Substitutions in a nanobody designed against ENPP4

A lysine on a helix of the target, human ENPP4, marked the modelled binding site, where it paired with two acidic side chains of a nanobody (VHH). All structures and binding effects described here were computed, and none was measured.

Target sequence: LPPKLLLVSFDGFRADYLKNYEFPHLQNFIKEGVLVEHVKNVFITKTFPNHYSIVTGLYEESHGIVANSMYDAVTKKHFSDSNDKDPFWWNEAVPIWVTNQLQENRSSAAAMWPGTDVPIHDTISSYFMNYNSSVSFEERLNNITMWLNNSNPPVTFATLYWEEPDASGHKYGPEDKENMSRVLKKIDDLIGDLVQRLKMLGLWENLNVIITSDHGMTQCSQDRLINLDSCIDHSYYTLIDLSPVAAILPKINRTEVYNKLKNCSPHMNVYLKEDIPNRFYYQHNDRIQPIILVADEGWTIVLNESSQKLGDHGYDNSLPSMHPFLAAHGPAFHKGYKHSTINIVDIYPMMCHILGLKPHPNNGTFGHTKCLLVDQWCI

Starting nanobody: EVQLVESGGGLVQPGGSLRLSCAASGFTFDSYDMSWVRQAPGKGLEWVADINQSGSEDWYVDSVKGRFTISRDNAKKSLYLQMNSLRAEDTAVYYCAREDLQYNTNFLYDHRGQGTLVTVSS

In silico complex, binder last:
Amino acid sequence: LPPKLLLVSFDGFRADYLKNYEFPHLQNFIKEGVLVEHVKNVFITKTFPNHYSIVTGLYEESHGIVANSMYDAVTKKHFSDSNDKDPFWWNEAVPIWVTNQLQENRSSAAAMWPGTDVPIHDTISSYFMNYNSSVSFEERLNNITMWLNNSNPPVTFATLYWEEPDASGHKYGPEDKENMSRVLKKIDDLIGDLVQRLKMLGLWENLNVIITSDHGMTQCSQDRLINLDSCIDHSYYTLIDLSPVAAILPKINRTEVYNKLKNCSPHMNVYLKEDIPNRFYYQHNDRIQPIILVADEGWTIVLNESSQKLGDHGYDNSLPSMHPFLAAHGPAFHKGYKHSTINIVDIYPMMCHILGLKPHPNNGTFGHTKCLLVDQWCI
Amino acid sequence: EVQLVESGGGLVQPGGSLRLSCAASGFTFDSYDMSWVRQAPGKGLEWVADINQSGSEDWYVDSVKGRFTISRDNAKKSLYLQMNSLRAEDTAVYYCAREDLQYNTNFLYDHRGQGTLVTVSS
């Protein structure tokens, strides 16, 4: 039988939530499988870029989804979370569900994972849901399990996406213990439901399951605002994205715009594109704007308005607060093994190995994840 | 078109009570989580309370717990905020807001009303 893999993301699940809150269901999942305590994600630490990095193994500059809001100067196209369906944006890489589905006698299924309701390289999963945040986790799970039981051609790779704890992290902030505890308890119950449903349907023993996330969350405050309007007139630039990484398209000489911004706040770094730190791997794509502004952790770049958010992400990917975790269970994985750190781009070649797929060129290192896998010699 | 119209604000003494209402139209009200947010003079927006689609779960910012109660009537397409034991720091414009769960967006709410002013003053 071909190996099967279910990839699950709970958006905005900060790695240290595991230490700071109780997860009886997730801890049972980990106890019978593997845990990676920190996953170092890609800069910028936003949802669309990091979800695409998981499934392509590529840095954002290489897969082309460089932010949640983008502009392409050649085509004059705009991308946003409400305008994300043009294949143009997604076609700079080949996600794993496309590669999987092109194999003889295999199909892919998706419940809401970013990009899965877009035909990429003229290919869309045989079974998918159009994105709709109103659809319950139970309905997403019902569809995924129904499709995993579909044997013609069999679904061998499936994705499942849930918006929490990201949405609540933005609203309440990660430091609101009472509200976040209620949110995280609900997520743990959903994980319990997931495992129970897989067991009841006879899928649990032969299905590999990865539970991970795209990024963490840091606390914000009305006391930590960077007012961009106080530094530069709107007429001098087009704002492509605002906070915590602002993407600035100058309308006048770029050096002049840079000079107006460089001393705007001690809590914000201003980079010309060519000066963006190499460790970000965030330079070599036309969708990255000529000037970016990177706020310090917990600081919010605003125009002449207040911020609604008490928590945010998108900051420097070296910050532990930006890191998610990864847990996995199934026949490919050891039982009871804990690993400290991998890079988010390492998940792709590991998944390709589990599924018997040839990975496309990517930035991941298979060696970083071999200790998770029973069929590998761990050194 | 989506419309949210707040009412019930006014001047009240400290320790007093007010009940805010929000009339919703132009969308399937019982398909959305709803929130109250507020903006004090010269301050940023502050989330106050939210309530899920069915009204079975409610959530509050620490500063109003035990004093404010959010509720909804899906048949009347109305959202409410009962505010008791009001304090001077509760003085703000209060907005009814519709939540929109997106992948990850710059906005937590996709629509809000024009607001209703609550002034708590002796």
């Amino acid at each position: 039988l071909p190996p099967k893999l279910l990839l699950v993301s709970f958006d905005g699940f900060r790695a240290d939530y595991l230490k700071n809150y109780e997860f009886p269901h997730l801890q049972n999942f980990i106890k019978e499988g593997v845990l990676v305590e920190h996953v170092k994600n890609v800069f910028i630490t936003k949802t669309f870029p990091n979800h695409y990095s998981i499934v392509t193994g590529l840095y954002e500059e290489s897969h082309g989804i460089v932010a949640n809001s983008m502009y392409d100067a050649v085509t004059k196209k705009h991308f946003s979370d409400s305008n994300d369906k043009d294949p143009f944006w997604w076609n700079e890489a080949v996600p794993i569900w496309v590669t999987n589905q092109l194999q003889e006698n295999r199909s892919s299924a998706a419940a809401m994972w970013p990009g899965t309701d877009v035909p990429i390289h003229d290919t869309i999963s045989s079974y998918f849901m159009n994105y709709n945040s109103s659809v319950s986790f139970e309905e997403r799970l019902n569809n995924i399990t129904m499709w995993l039981n579909n044997s013609n051609p069999p679904v061998t790779f499936a994705t499942l996406y849930w918006e929490e704890p990201d949405a609540s992290g933005h609203k309440y902030g990660p430091e609101d213990k009472e509200n976040m505890s209620r949110v995280l308890k609900k997520i743990d119950d959903l994980i319990g439901d997931l495992v129970q449903r897989l067991k009841m349907l006879g899928l649990w023993e032969n299905l590999n399951v990865i539970i991970t996330s795209d990024h963490g969350m840091t606390q914000c405050s009305q006391d930590r605002l960077i007012n961009l309007d106080s530094c530069i007139d709107h007429s001098y630039y087009t704002l492509i994205d605002l906070s915590p990484v602002a993407a600035i398209l100058p309308k006048i000489n770029r050096t002049e715009v840079y000079n107006k911004l460089k001393n705007c706040s001690p809590h914000m770094n201003v980079y010309l594109k060519e000066d963006i730190p190499n460790r970000f791997y965030y330079q070599h794509n036309d969708r990255i704007q000529p000037i970016i502004l990177v706020a310090d952790e917990g600081w919010t770049i605003v125009l002449n308005e207040s911020s609604q958010k008490l928590g945010d992400h998108g900051y420097d990917n070296s910050l532990p607060s930006m890191h998610p975790f990864l847990a996995a269970h199934g026949p490919a994985f050891h039982k009871g093994y804990k690993h400290s750190t991998i890079n988010i781009v390492d998940i792709y070649p590991m998944m390709c190995h589990i599924l018997g797929l040839k990975p496309h060129p990517n930035n991941g290192t298979f060696g970083h994840t071999k200790c998770l896998l029973v069929d590998q010699w761990c050194i | 078109e989506v419309q949210l119209v707040e009412s019930g604000g006014g001047l009240v003494q400290p320790g007093g009570s007010l009940r805010l209402s929000c009339a919703a139209s132009g969308f399937t009200f019982d398909s959305y989580d709803m929130s109250w947010v507020r903006q004090a003079p010269g301050k940023g927006l502050e989330w106050v309370a939210d309530i899920n689609q069915s009204g079975s779960e409610d959530w509050y910012v620490d500063s109003v717990k035990g004093r404010f109660t959010i509720s909804r009537d899906n048949a009347k397409k109305s959202l409410y905020l009962q505010m008791n034991s009001l304090r001077a720091e509760d003085t703000a414009v209060y907005y009814c807001a519709r939540e929109d769960l997106q992948y990850n967006t710059n906005f937590l709410y996709d629509h809000r009303g024009q607001g209703t002013l609550v002034t708590v003053s002796s």

Numbering ran sequentially along each chain, without an antibody scheme. The lysine was target Lys171, and its partners were binder Asp50 and Glu99. Each mutant was made from, and compared with, the working design, the best one up to that point.

(1) Glutamate in place of Trp59, in CDR2, was a large predicted loss for binding. The tryptophan had lain against target Tyr172, Asn179, Arg182, Val183 and Lys186, whereas the mutant could not be placed reliably. A small, charged side chain probably could not cover this partly hydrophobic surface, despite the basic residues nearby. Trp59 was retained.

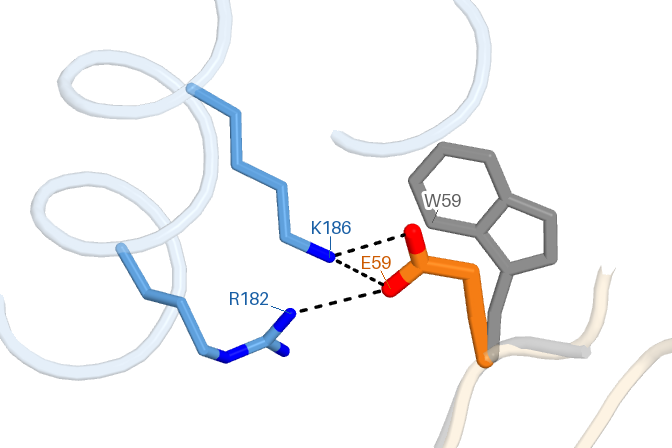
Glutamate (orange) in place of Trp59 (gray), with target Arg182 and Lys186 (blue) and the earlier binder superposed on the new pose. Dashes in these pictures mark polar contacts in a single prediction; only those that persist from model to model count as bonds in the text.

(2) In the mutant with phenylalanine in place of Gln102 and glutamine in place of Tyr109, both in CDR3, the modelled interaction was greatly weakened. Gln102 had only grazed target Asp81 and Tyr131, and Tyr109 target Lys171. These marginal contacts did not explain why no dependable complex emerged. Neither substitution was kept.

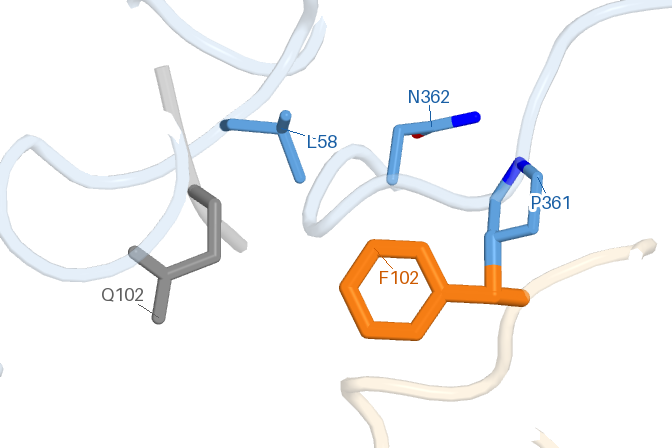
Phenylalanine in place of Gln102, with target Leu58, Pro361 and Asn362 and the earlier binder superposed on the new pose.

(3) When CDR3 carried serine in place of Gln102 and lysine in place of Thr105, predicted affinity rose. Ser102 brushed target Tyr131 and Ser133. Thr105 had hydrogen-bonded to target Asp81 and, through its backbone, to Lys309, while Lys105 found no stable partner. Binder Asn104 gained packing on target Phe48 and a hydrogen bond to Asp84, although binder Leu101 and Tyr103 lost hydrogen bonds to target Tyr131 and Met112, respectively. The loop may have settled more favorably, but neither substitution could be credited alone. Both entered the working design.

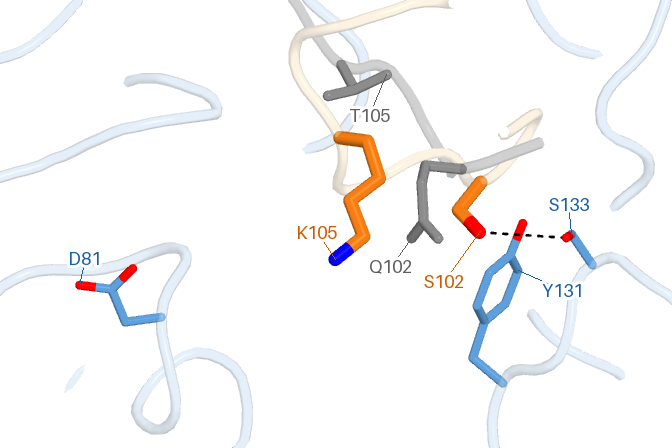
Serine in place of Gln102 and lysine in place of Thr105, with target Asp81, Tyr131 and Ser133.

(4) Glutamate in place of Asp50 in CDR2, together with threonine in place of Lys105, was a large computed loss for binding. Asp50 had formed a salt bridge with target Lys171 and had both packed against and hydrogen-bonded to Tyr172, while Lys105 had lacked a lasting contact. The mutant had no well-defined position on the target. An extra methylene may have misplaced the carboxylate, although that effect was not isolated. The pair was discarded.

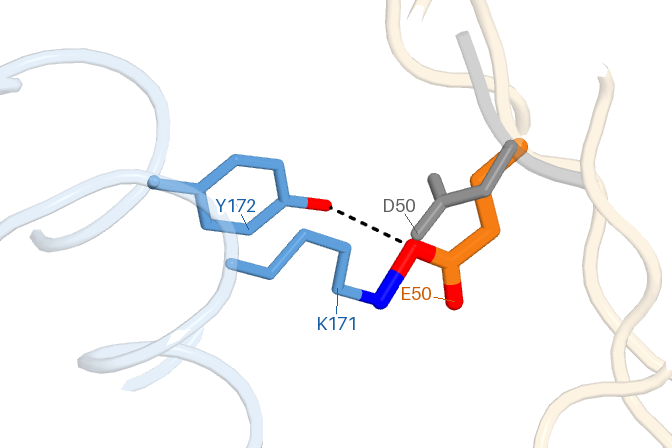
Glutamate in place of Asp50, with target Lys171 and Tyr172.

(5) In the mutant with tyrosine in place of Asp58 in CDR2 and threonine in place of Lys105, the predicted interaction was much weakened. Asp58 had hydrogen-bonded to target Arg182 through its backbone. Tyrosine could in principle do the same, so this contact did not account for the mutant's uncertain placement. The working design was unchanged.

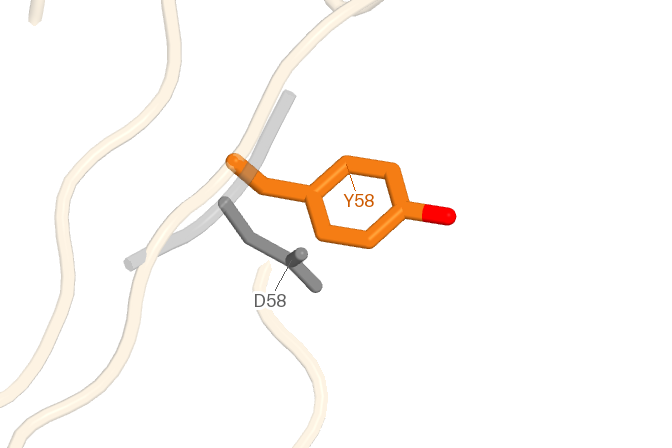
Tyrosine in place of Asp58, with no target residue near enough to be drawn.

(6) When CDR3 carried threonine in place of Lys105 and asparagine in place of Leu108, expected affinity fell sharply. Leu108 had rested on target His170, Lys171 and Lys309 in the starting complex, and a polar amide may have replaced that packing poorly. No reliable complex was obtained, and the pair was dropped. Because mutants 4 to 6 all restored Thr105, removal of the lysine could have contributed to each loss.

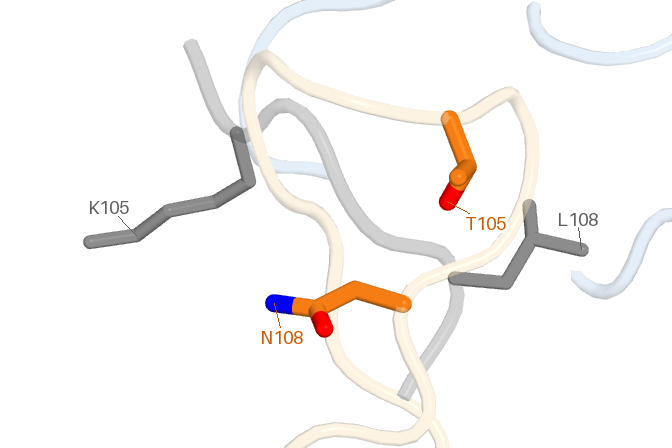
Asparagine in place of Leu108 and threonine in place of Lys105, with the earlier binder superposed on the new pose and no target residue within drawing range.

(7) Isoleucine in place of Leu101 with phenylalanine in place of Tyr103, both in CDR3, was a predicted loss for binding. Ile101 kept the leucine's contact with target Ala167 and added Glu163. Phe103 stayed among target Phe48, Pro114, Tyr131 and Tyr161 and reached Thr47, but lost the backbone hydrogen bond to Tyr131. The added packing apparently did not compensate for the missing bond or hydroxyl. This mutant was set aside.

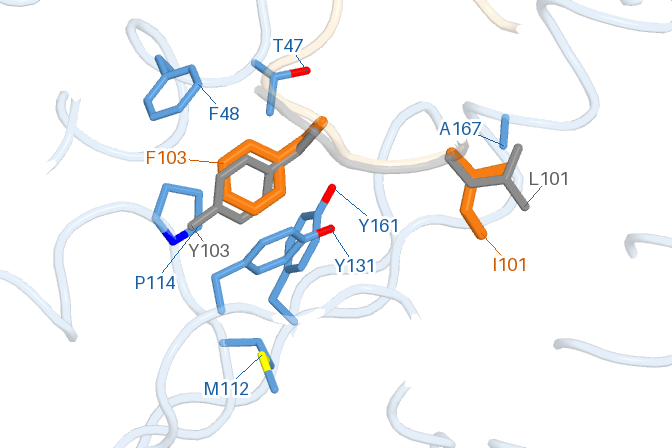
Phenylalanine in place of Tyr103 and isoleucine in place of Leu101, with target residues including Phe48, Pro114, Tyr131, Tyr161 and Ala167.

(8) In the mutant with tyrosine in place of Trp59 and isoleucine in place of Leu101, the modelled interaction was strengthened. Tyr59 covered target Tyr172, Asn179, Arg182 and Val183 as tryptophan had, consistent with a surface that suited an aromatic ring. Ile101 again added target Glu163 to its contact with Ala167. The two contributions were not separated, but the result made Phe103 the likelier liability in mutant 7. Both substitutions were carried forward.

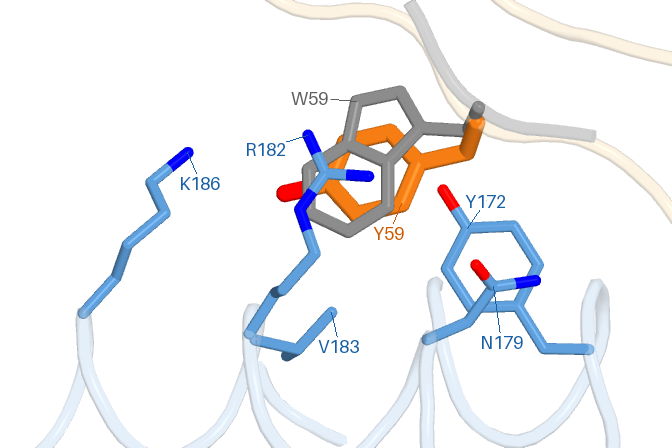
Tyrosine in place of Trp59, with target Tyr172, Asn179, Arg182, Val183 and Lys186.

(9) When CDR2 carried tyrosine in place of Glu57, computed affinity fell steeply. Glu57 had lain along target Lys186 and formed a salt bridge with it, whereas the mutant adopted no convincing binding mode. A neutral ring presumably could not replace the charge pair. Glu57 stayed.

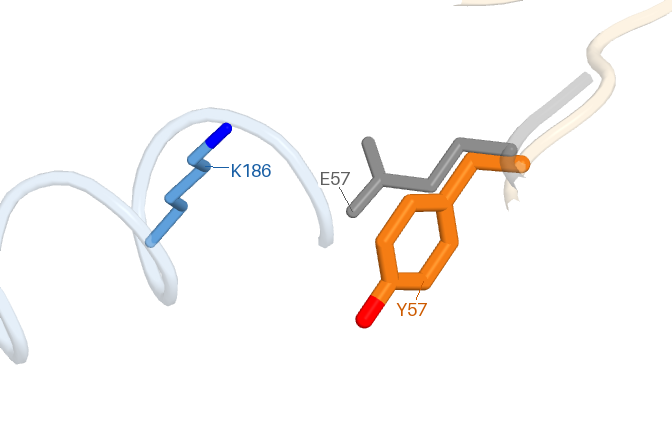
Tyrosine in place of Glu57, with target Lys186.

(10) Glycine in place of Asn106, in CDR3, was a predicted gain for binding. The asparagine had only skimmed target Asn68 and Lys309, and the glycine touched Asp166 and His170 just as lightly. Elsewhere, binder Trp47 and Asp50 gained packing on target Lys171 as binder Leu108 lost it. Binder Tyr103 acquired a hydrogen bond to target Lys85, while binder Ser102 gave up contacts with target Tyr131 and Ser133. Glycine's backbone freedom may have let the loop reseat. It joined the working design.

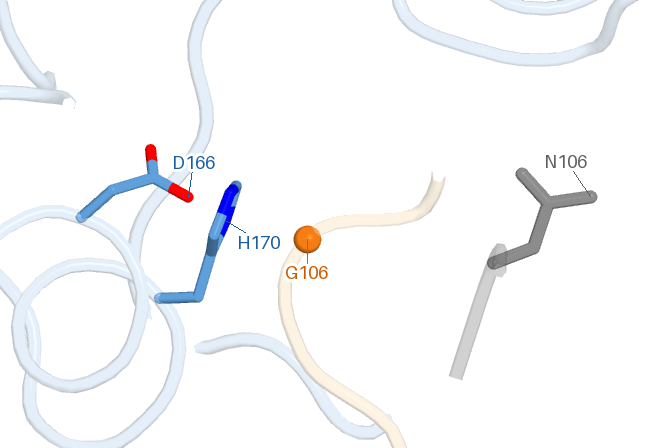
Glycine in place of Asn106, with target Asp166 and His170 and the earlier binder superposed on the new pose.

(11) In the mutant with valine in place of Asp50, the computed interaction was severely weakened. Valine could supply neither the salt bridge to target Lys171 nor the side-chain hydrogen bond to Tyr172, and the binder's position became uncertain. Together with mutant 4, this suggested a need for negative charge, possibly on a short side chain. Asp50 was retained.

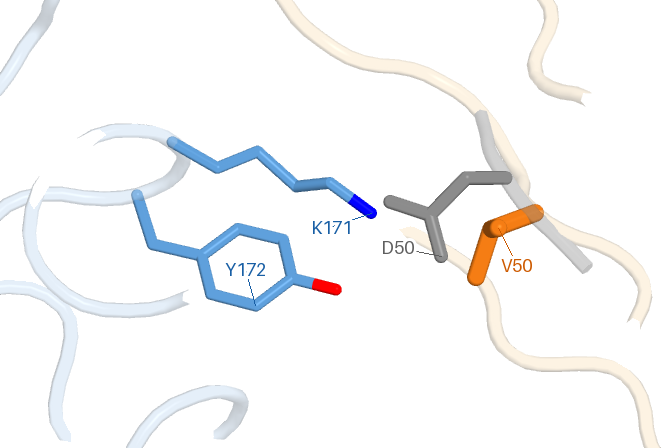
Valine in place of Asp50, with target Lys171 and Tyr172.

(12) When CDR1 carried aspartate in place of Ser31, predicted affinity rose. Serine had scarcely reached target Ser134, whereas aspartate packed against it. No new salt bridge or hydrogen bond appeared, so the larger side chain may simply have fitted this polar spot more closely. Asp31 was adopted.

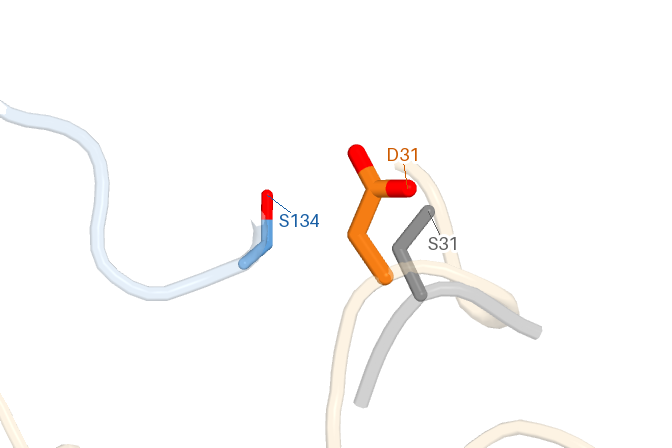
Aspartate in place of Ser31, with target Ser134.

(13) Leucine in place of Tyr103 was a modelled loss for binding. Leucine still contacted target Phe48, Pro114, Tyr131 and Tyr161, but lacked the hydrogen bond to Lys85 and the backbone bond to Tyr131. Binder Asn104 and Lys105 also lost the hydrogen bond and salt bridge they had by then formed with target Asp81. Hydrophobic contact alone seemed insufficient in this pocket, and Tyr103 was kept.

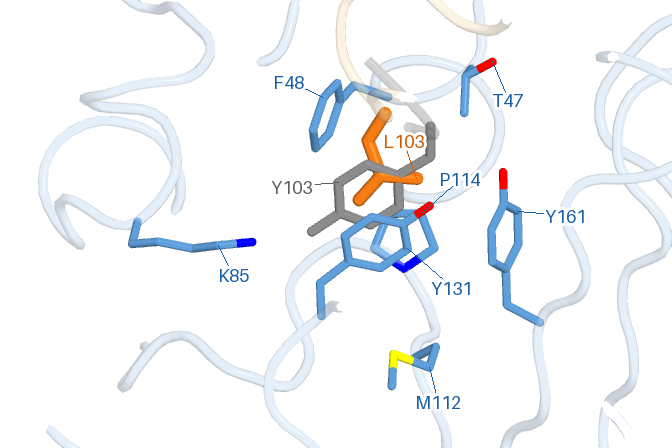
Leucine in place of Tyr103, with target residues including Phe48, Lys85, Pro114, Tyr131 and Tyr161.

(14) In the mutant with valine in place of Tyr103, the predicted interaction was weakened. Valine preserved the same packing partners and the backbone bond to target Tyr131, but not the bond to Lys85. Binder Lys105 lost its links to target Asp81 and Lys309, and binder Asn104 shifted to the target backbone at Asp81 and Ser82. Phenylalanine, leucine and valine all lacked the phenolic hydroxyl, a plausible common cause of their losses. Valine was not adopted.

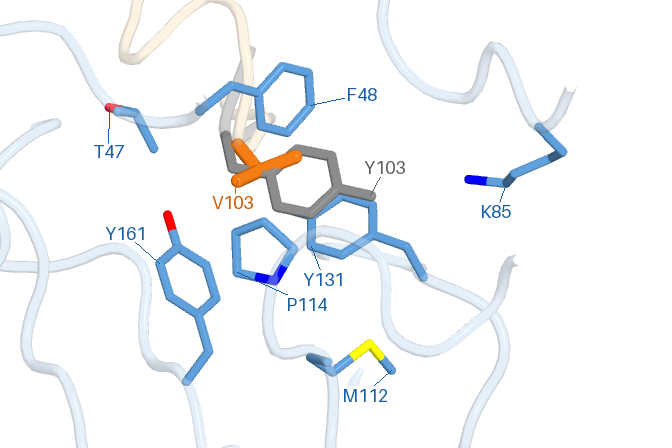
Valine in place of Tyr103, with target residues including Phe48, Lys85, Pro114, Tyr131 and Tyr161.

(15) When CDR3 carried aspartate in place of Glu99, expected affinity fell greatly. The salt bridge to target Lys171 survived, and binder Asp33 added another. However, binder Ile101 left target Glu163 and Ala167 for Ser133, and binder Asp100 approached the like charge of target Asp81. The shorter acid may have pulled the loop out of position to reach the lysine. Glu99 was retained.

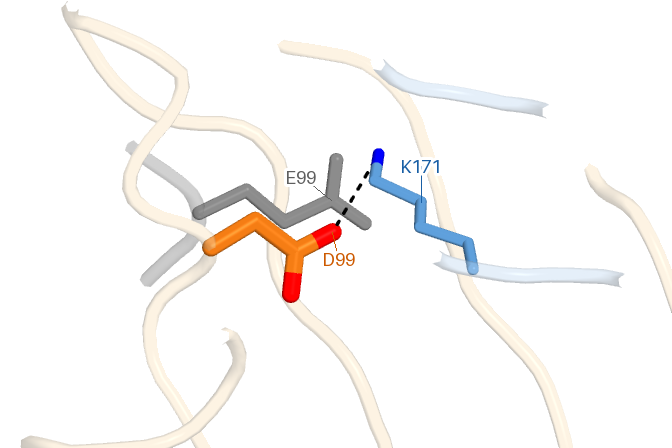
Aspartate in place of Glu99, with target Lys171.

The best design overall was mutant 12, which differed from the start by Asp31, Tyr59, Ile101, Ser102, Lys105 and Gly106. Its predicted binding was far better than that of the starting nanobody, and its interface was modelled with confidence.

Final nanobody: EVQLVESGGGLVQPGGSLRLSCAASGFTFDDYDMSWVRQAPGKGLEWVADINQSGSEDYYVDSVKGRFTISRDNAKKSLYLQMNSLRAEDTAVYYCAREDISYNKGFLYDHRGQGTLVTVSS

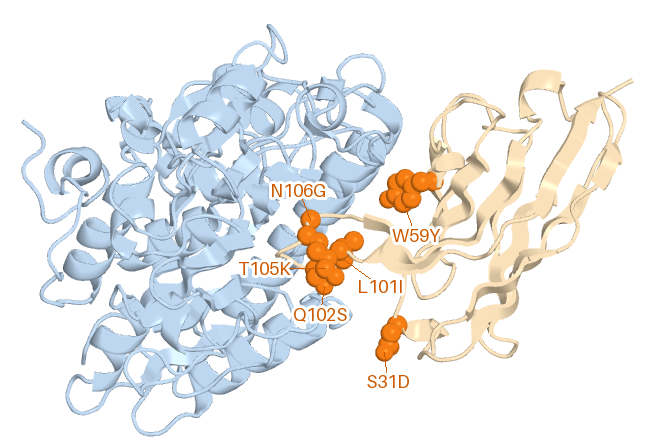
The whole final complex, with the target in pale blue, the binder in pale orange and the side chains that differ from the start as orange spheres.

The predictions favored a binder that met the target's helical lysines with acids: aspartate at position 50 and glutamate at 99 for Lys171, and glutamate at 57 for Lys186. They also favored an aromatic ring at 59, over target Tyr172 and Val183, and tyrosine at 103, packed among target Phe48, Pro114, Tyr131 and Tyr161 and hydrogen-bonded to Lys85. Binder Gly106 and Asp31 each helped individually, whereas Tyr59, Ile101, Ser102 and Lys105 were supported only as members of pairs. The predictions argued against neutral residues at 50 or 57, an acid at 59, removal of the phenol at 103, and a change of acid length at 99 or, less certainly, at 50.